The target is a DUF2164 domain-containing protein from Alphaproteobacteria.

Target sequence: MKKLALTPERRQSLVDELRRMSARDFDMPLSEFQAGEVVDRMTALIGPAIYNEAVQDVRLHLQRRLDDLDGEVFIDET

Starting minibinder sequence: MSPAESQYKFTVPLYELLEKITKALKRQAENDFRADPGNEDIALEVLLTQFMLKRIRSMKSAVKEAWANS

Structure prediction before any mutation:
């Protein structure tokens, strides 16, 4: 898995969305280049933090399902 | 501007961008899994991006609730 890699098409869609948001919500129009830098830095700086938290969330979720397995999936042989 | 209003005005759009980035990653992982459905690494990626999205949505909801209660 190439972690947190966006395809060029997905990256461009996010750049366009950020430019709309910046102009609309912050009255701060960004150039194509500026918006690209923001998307790239958000992906690189914030993405790994959320990803690592999600790893822990998944680990706990799977552990809970393993614990449940012993009590819930056996078929009654009688 | 109150602290809660300032947090809402600036923070919610950032979480919305993070949510959109994460949705894009999740859809890419789902597409990859459809192309290779026996691949356990890709299945894990789909699950991980699902939980990333859940966490981002929870964080955004917490900010909106703080604003509504201020």
């Amino acid at each position: 898995m190439k972690k947190l890699a966006l395809t060029p098409e997905r990256r461009q869609s996010l750049v366009d969305e950020l430019r709309r948001m910046s102009a609309r919500d912050f009255d701060m129009p960004l150039s194509e280049f500026q918006a690209g830098e923001v998307v790239d830095r958000m992906t690189a700086l914030i993405g790994p933090a959320i990803y690592n938290e999600a790893v822990q969330d998944v680990r706990l979720h799977l552990q809970r399902r393993l614990d449940d397995l012993d009590g819930e999936v056996f078929i009654d042989e009688t | 501007m109150s602290p809660a209003e300032s947090q809402y005005k600036f923070t919610v759009p950032l979480y919305e961008l993070l949510e959109k980035i994460t949705k894009a990653l999740k859809r890419q992982a789902e597409n990859d899994f459809r192309a290779d459905p026996g691949n356990e690494d890709i299945a894990l990626e789909v699950l991980l991006t699902q939980f990333m999205l859940k966490r981002i949505r929870s964080m955004k909801s917490a900010v909106k609730e703080a604003w509504a209660n201020s």

All structures and effects on binding described here are computed predictions, not laboratory measurements.

The first variant carries P13F, in helix 1 of the binder, and is predicted to improve binding greatly. With Pro13, the binder has no reliably modelled position on the target. With Phe13 it settles into place, the ring lying against Leu18, Met21, Ser22 and Phe26 of the target. The replacement probably helps both by removing a proline that disturbs the helix and by covering a mostly hydrophobic patch. P13F is carried forward.

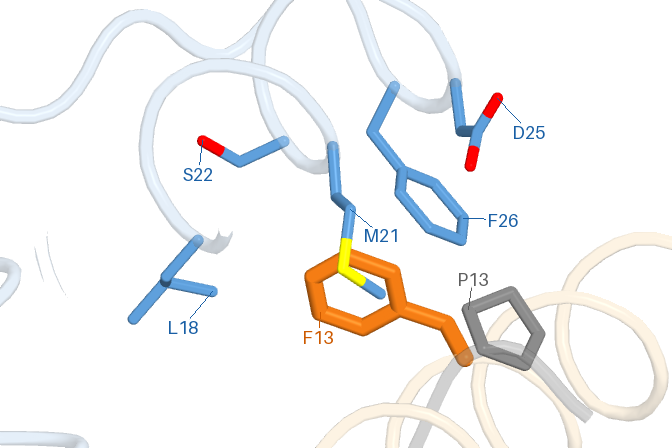
P13F, with the old side chain in gray, the new one in orange, and target residues Leu18, Met21, Ser22, Asp25 and Phe26 in blue. Dashes in these pictures mark polar contacts in a single prediction; only those that persist from model to model count as bonds in the text.

F51Y, in helix 2, leaves predicted affinity about the same as in the best design so far. The binder's Phe51 rests against target Asp57, Val58 and His61. Tyrosine keeps these neighbors, reaches target Ala54 and forms a hydrogen bond with His61. That bond may only repay the cost of taking the hydroxyl out of water. Phe51 stays.

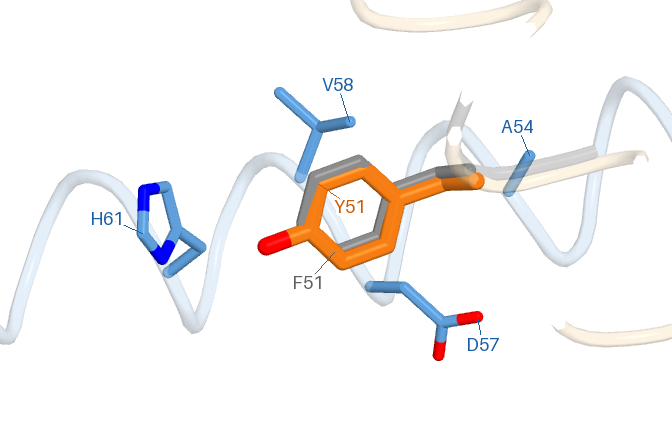
F51Y beside target Ala54, Asp57, Val58 and His61.

Combining F13A with L17Y is expected to reduce affinity sharply. Beforehand, binder Phe13 covers its hydrophobic patch while Leu17, a helical turn away, meets target Leu18 and Met42. Afterward, the binder cannot be placed with confidence. Alanine may leave a hollow and tyrosine may crowd a site suited to leucine, but their effects cannot be separated. Neither is kept.

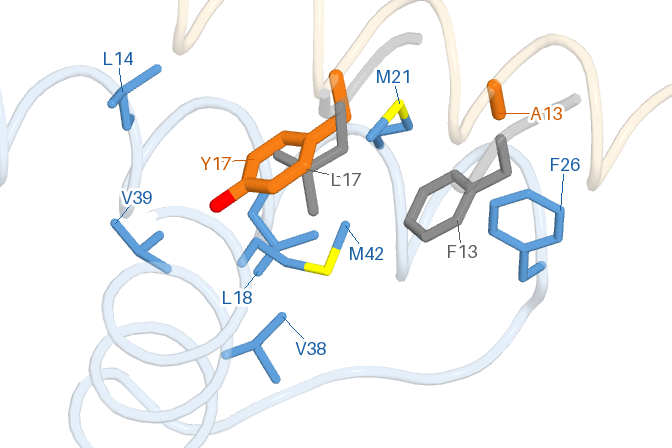
F13A and L17Y among target Leu14, Leu18, Met21, Phe26, Val38, Val39 and Met42.

With M52W in helix 2, predicted affinity is far lower. The binder's Met52 fits against Ile50, Tyr51 and Ala54 of the target, whereas the tryptophan variant yields no dependable complex. A flexible methionine can follow the contours of a helix surface, and a broad, rigid indole is probably too bulky for this spot. Met52 remains.

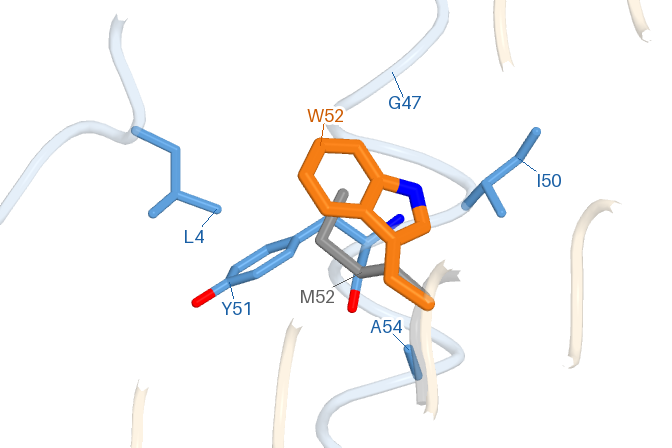
M52W near target Leu4, Gly47, Ile50, Tyr51 and Ala54.

The pairing of L25F and F51R is disfavored by the calculation. In helix 1, Leu25 touches only target Leu6, while phenylalanine also reaches Leu4, Ala5 and Thr43. Arg51, however, gives up target Asp57, Val58 and His61 and meets only Ala54. Elsewhere, binder Ala24 and Leu48 gain contact with target Leu6 and Ala54, respectively, and binder Gln28 stops packing against target Thr7. Losing the ring at position 51 plausibly outweighs the additions, although either replacement could be responsible. Both are dropped.

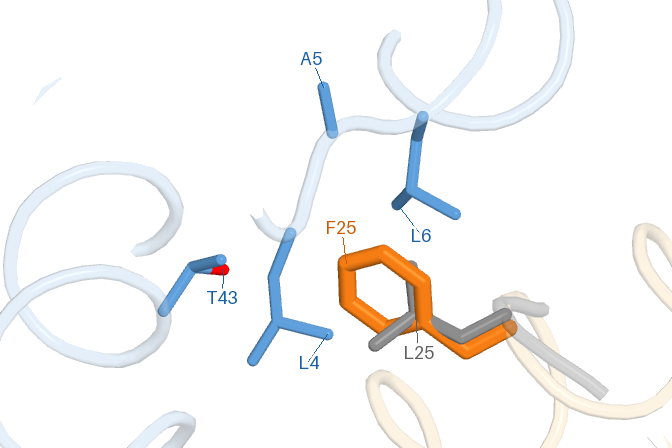
L25F with target Leu4, Ala5, Leu6 and Thr43.

A variant with L17F and L44Q is predicted to impair binding severely. In the best design so far, Leu17 lies against target Leu18 and Met42, while Leu44 in helix 2 only grazes target Val58. The variant has no trustworthy bound arrangement to compare and is set aside. As with L17Y, an aromatic ring may be too large at position 17, but once more an accompanying replacement clouds the cause.

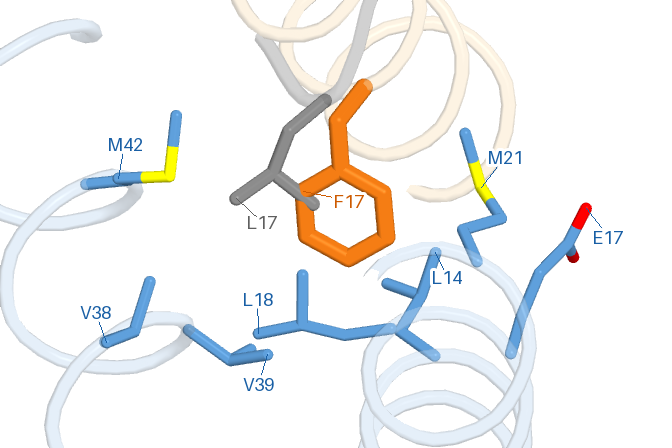
L17F amid target residues including Leu14, Leu18, Met21 and Met42.

When R27E and I56V are made together, predicted affinity increases. Arg27 in helix 1 only brushes target Arg10, which bears the same positive charge, whereas Glu27 forms a salt bridge with it. In helix 2, Val56 sits against target Ile50 just as isoleucine does. Turning repulsion into attraction is the likelier explanation, though neither replacement is tested alone. Both enter the best design so far.

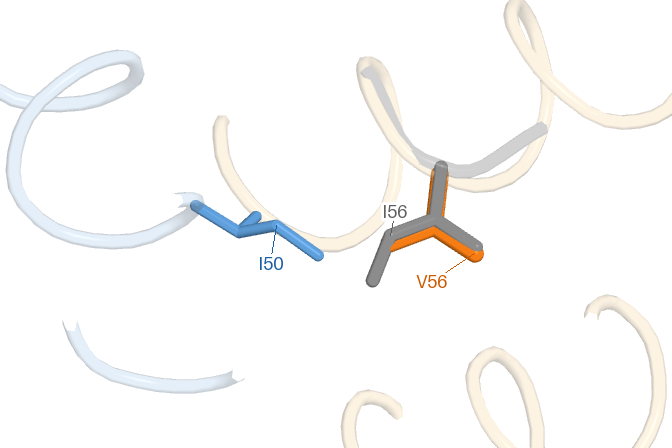
I56V next to target Ile50.

Q28W together with F51I is strongly disfavored by the calculation. Gln28 in helix 1 forms hydrogen bonds to the backbone of target Ala5 and Thr7 and lies along Leu6, Thr7 and Arg10. Tryptophan cannot reproduce the donor and acceptor pattern of that amide, and isoleucine lacks the flat face that binder Phe51 offers to target Asp57, Val58 and His61. Either loss might explain why the variant finds no convincing position on the target. Neither replacement is retained.

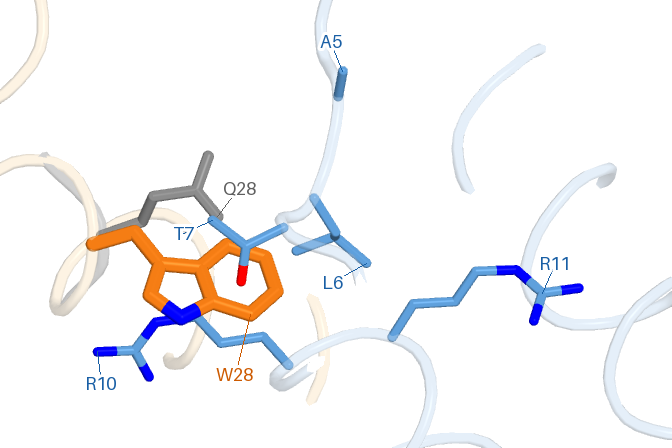
Q28W, laid onto the earlier design's pose, with target Ala5, Leu6, Thr7, Arg10 and Arg11.

With L48V and F51Y, both in helix 2, predicted affinity is essentially unchanged. Val48 preserves leucine's contacts with target Tyr51, Val55 and Val58 and adds Ala54. The binder's new tyrosine again hydrogen bonds to target His61, and binder Glu45 gains a hydrogen bond to the target's own Tyr51. More contacts thus need not mean tighter predicted binding, and the pair is not adopted.

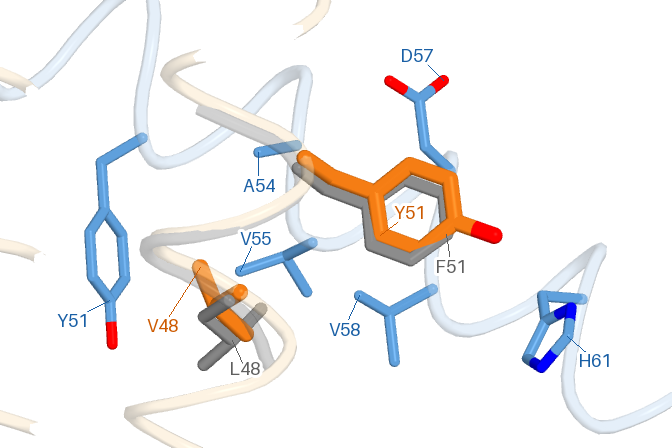
L48V and F51Y facing target Tyr51, Ala54, Val55, Asp57, Val58 and His61.

The helix 1 replacements F13M and A24S are, as a pair, neither favored nor disfavored by the calculation. Met13 holds on to target Met21 and Phe26 but loses Leu18 and Ser22. Where Ala24 rests on target Leu14, serine only skims Leu6, Arg10 and Leu14. A sizable hydrophobic residue that suits a helix therefore seems sufficient at position 13, even without a ring. The design keeps Phe13 and Ala24.

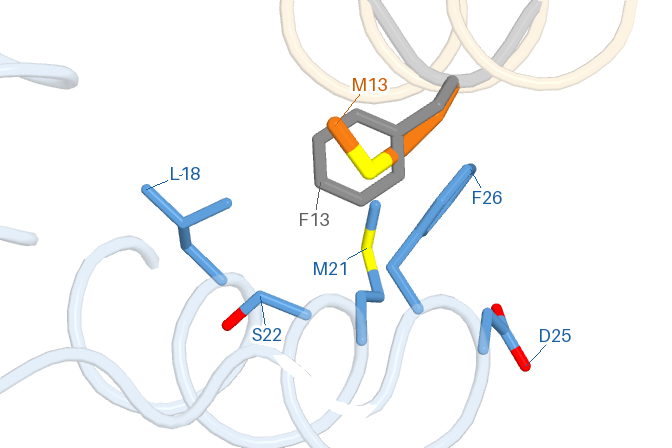
F13M against target Leu18, Met21, Ser22, Asp25 and Phe26.

K9R combined with F51K is expected to reduce affinity. In helix 1, Arg9 maintains lysine's contact with target Phe26 and adds a hydrogen bond to the backbone of Asp25. Lys51 still reaches target Asp57 and Val58 and, like binder Leu48, picks up Ala54, but it loses His61. This points tentatively to the missing ring at position 51, and the variant is discarded.

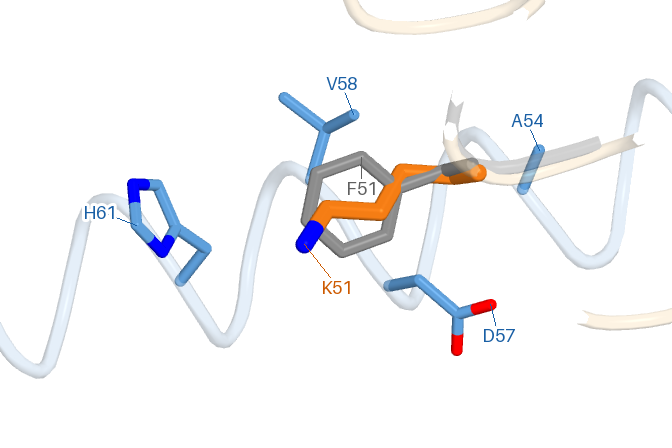
F51K alongside target Ala54, Asp57, Val58 and His61.

For F51S alone, predicted affinity is lower. The short serine touches only target Ala54, abandoning the surface of Asp57, Val58 and His61 that phenylalanine covers. Here the loss can be assigned to binder position 51, where a small polar group apparently cannot stand in for a broad ring. Phe51 is retained.

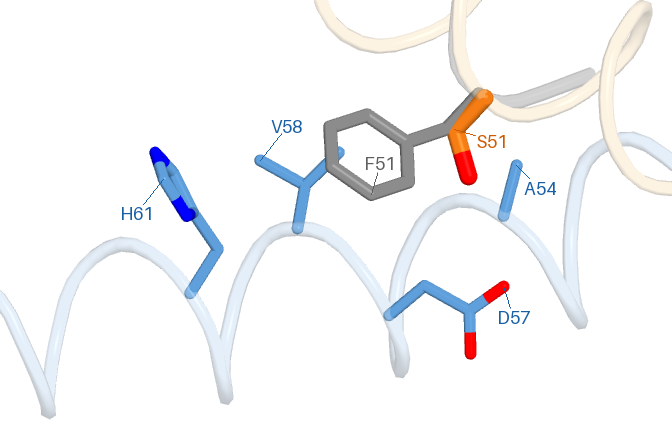
F51S with target Ala54, Asp57, Val58 and His61.

Introducing E27Q and A62G makes little difference to predicted affinity. Gln27 exchanges the salt bridge to target Arg10 for a hydrogen bond, and position 62 in helix 2 has no lasting contact with the target as either alanine or glycine. A neutral polar partner seems to serve Arg10 about as well as an acid, so part of the earlier gain may come from simply removing binder Arg27. Neither replacement is carried forward.

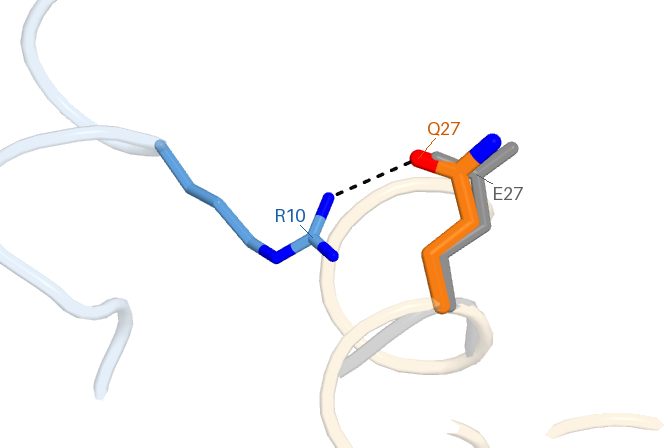
E27Q opposite target Arg10.

M52R is predicted to impair binding greatly. Arginine lies against the same target residues as methionine, namely Ile50, Tyr51 and Ala54. Over in helix 1, Ile21 gains target Thr43 and Ile46, while Leu17 loses target Met42. These shifts do not by themselves explain so large a drop. A likely reason is the cost of holding a charged group against a hydrophobic surface with no acidic partner. Met52 stays.

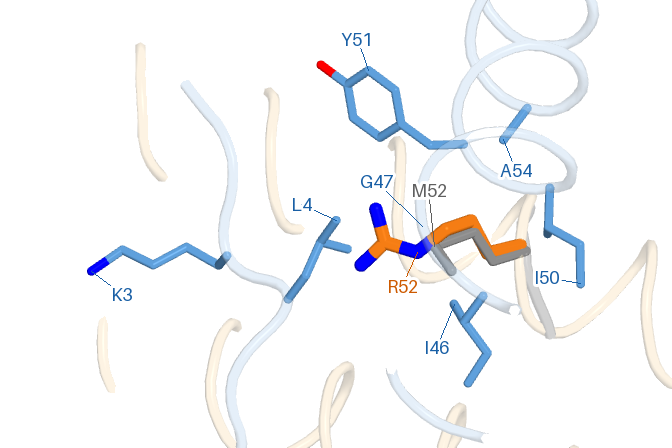
M52R among target residues including Ile46, Gly47, Ile50, Tyr51 and Ala54.

When F51K is made by itself, predicted affinity decreases. Lysine contacts target Ala54 and Asp57 but loses Val58 and His61, while binder Leu48 again gains Ala54. No salt bridge with Asp57 appears, despite the opposite charges. Arginine, serine and lysine at this position all lose His61, whereas tyrosine keeps it, which suggests that aromatic packing is what matters. The replacement is rejected.

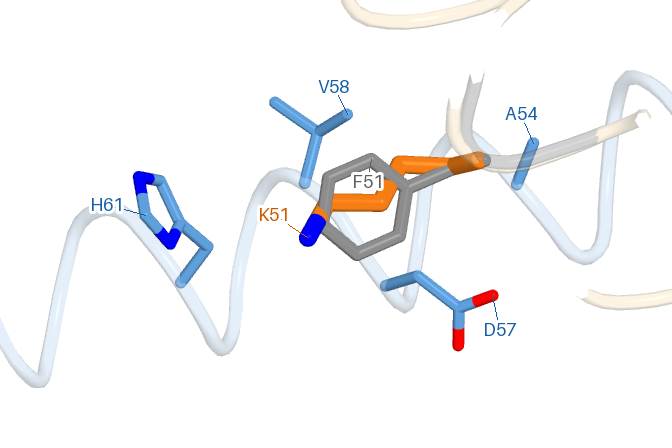
F51K near target Ala54, Asp57, Val58 and His61.

The single replacement Q28R is expected to reduce affinity. Arginine retains the hydrogen bond to the backbone of target Ala5 and still touches Thr7, but the bond to the Thr7 backbone and the packing against Leu6 and Arg10 disappear. Binder Val56 also parts from target Ile50. Glutamine probably fits better because its amide can both donate and accept hydrogen bonds, and it brings no positive charge toward Arg10. Gln28 is kept.

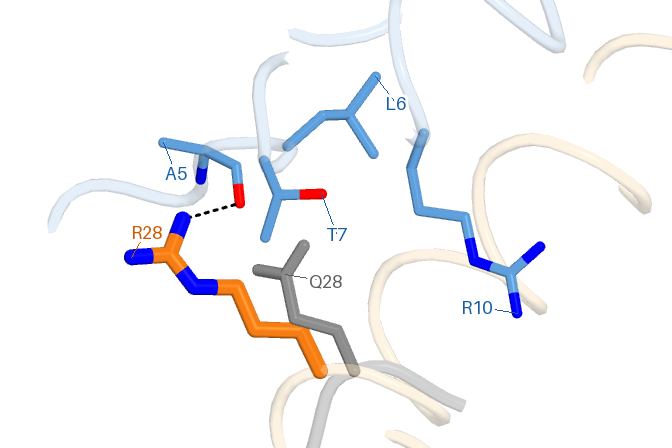
Q28R beside target Ala5, Leu6, Thr7 and Arg10.

A35D with L48I is favored by the calculation. Position 35 in helix 1 makes no persistent target contact before or after. Ile48 keeps target Tyr51 and Val55 but releases Val58. Nearby, binder Glu45 now leans on target Tyr51 and hydrogen bonds to it, and binder Phe51 gains target Ala54. Helix 2 may be seated better, yet similar contacts bring no predicted benefit with L48V and F51Y, so the cause remains uncertain. Both replacements join the best design so far.

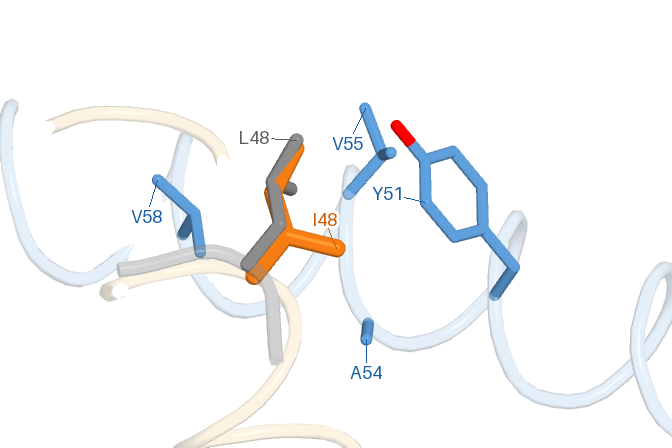
L48I facing target Tyr51, Ala54, Val55 and Val58.

With K20A in helix 1, predicted affinity holds roughly steady. Lys20 lies across target Glu17 and Met21 and forms a salt bridge with Glu17, while alanine makes only glancing contact with target Leu14 and Glu17. The bridge may be worth little once the costs of desolvating and immobilizing the lysine are paid, and alanine's preference for helices may also compensate. Lys20 is left in place.

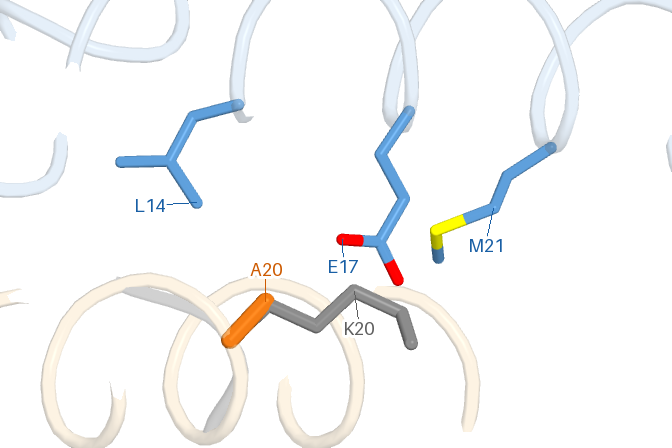
K20A with target Leu14, Glu17 and Met21.

N31D, also in helix 1, is expected to enhance affinity. Asn31 scarcely reaches target Arg10, but the similarly sized aspartate forms a salt bridge with it, joining binder Glu27 a turn away. Because the replacement is made alone and changes charge far more than shape, attraction to Arg10 is the most plausible source of the gain. N31D is kept.

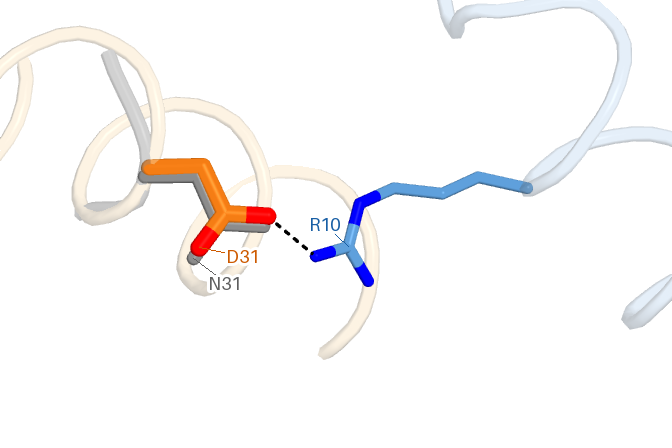
N31D next to target Arg10.

The best design overall carries P13F, R27E, N31D, A35D, L48I and I56V, and its predicted affinity is far higher than that of the starting design.

Final sequence: MSPAESQYKFTVFLYELLEKITKALKEQAEDDFRDDPGNEDIALEVLITQFMLKRVRSMKSAVKEAWANS

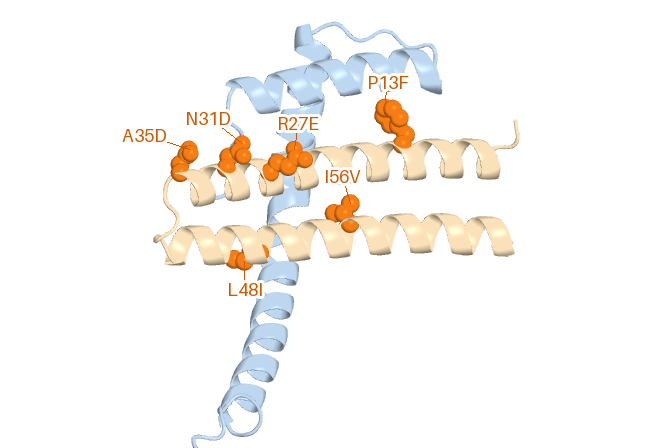
The whole final complex, with the target in pale blue, the binder in pale orange and the side chains that differ from the start as orange spheres.

For this target, the predictions favor a binder with a closely fitted hydrophobic face across two helices. On helix 1, position 13 calls for a large nonpolar side chain, phenylalanine or methionine, against target Met21 and Phe26. Binder Leu14, Leu17, Leu18 and Ile21 continue that face around target Met42. On helix 2, the preferred residues are a flexible methionine at 52 against target Ile50, Tyr51 and Ala54, phenylalanine or tyrosine at 51 against target Val58 and His61, and aliphatic side chains at 48 and 56.

Among polar residues, the predictions favor glutamine at 28 to pair with the target backbone at Ala5 and Thr7, along with aspartate at 31 and glutamate or glutamine at 27 to engage target Arg10. Binder Arg55 forms salt bridges with target Glu53 and Asp57, though its contribution is untested, and the salt bridge from binder Lys20 appears dispensable.

The calculations argue against proline at binder position 13, tryptophan or arginine at 52, serine or lysine at 51, and arginine at 28. Aromatic residues at 17, tryptophan at 28 and arginine at 27 or 51 also look best avoided, with less certainty because the evidence comes only from paired replacements.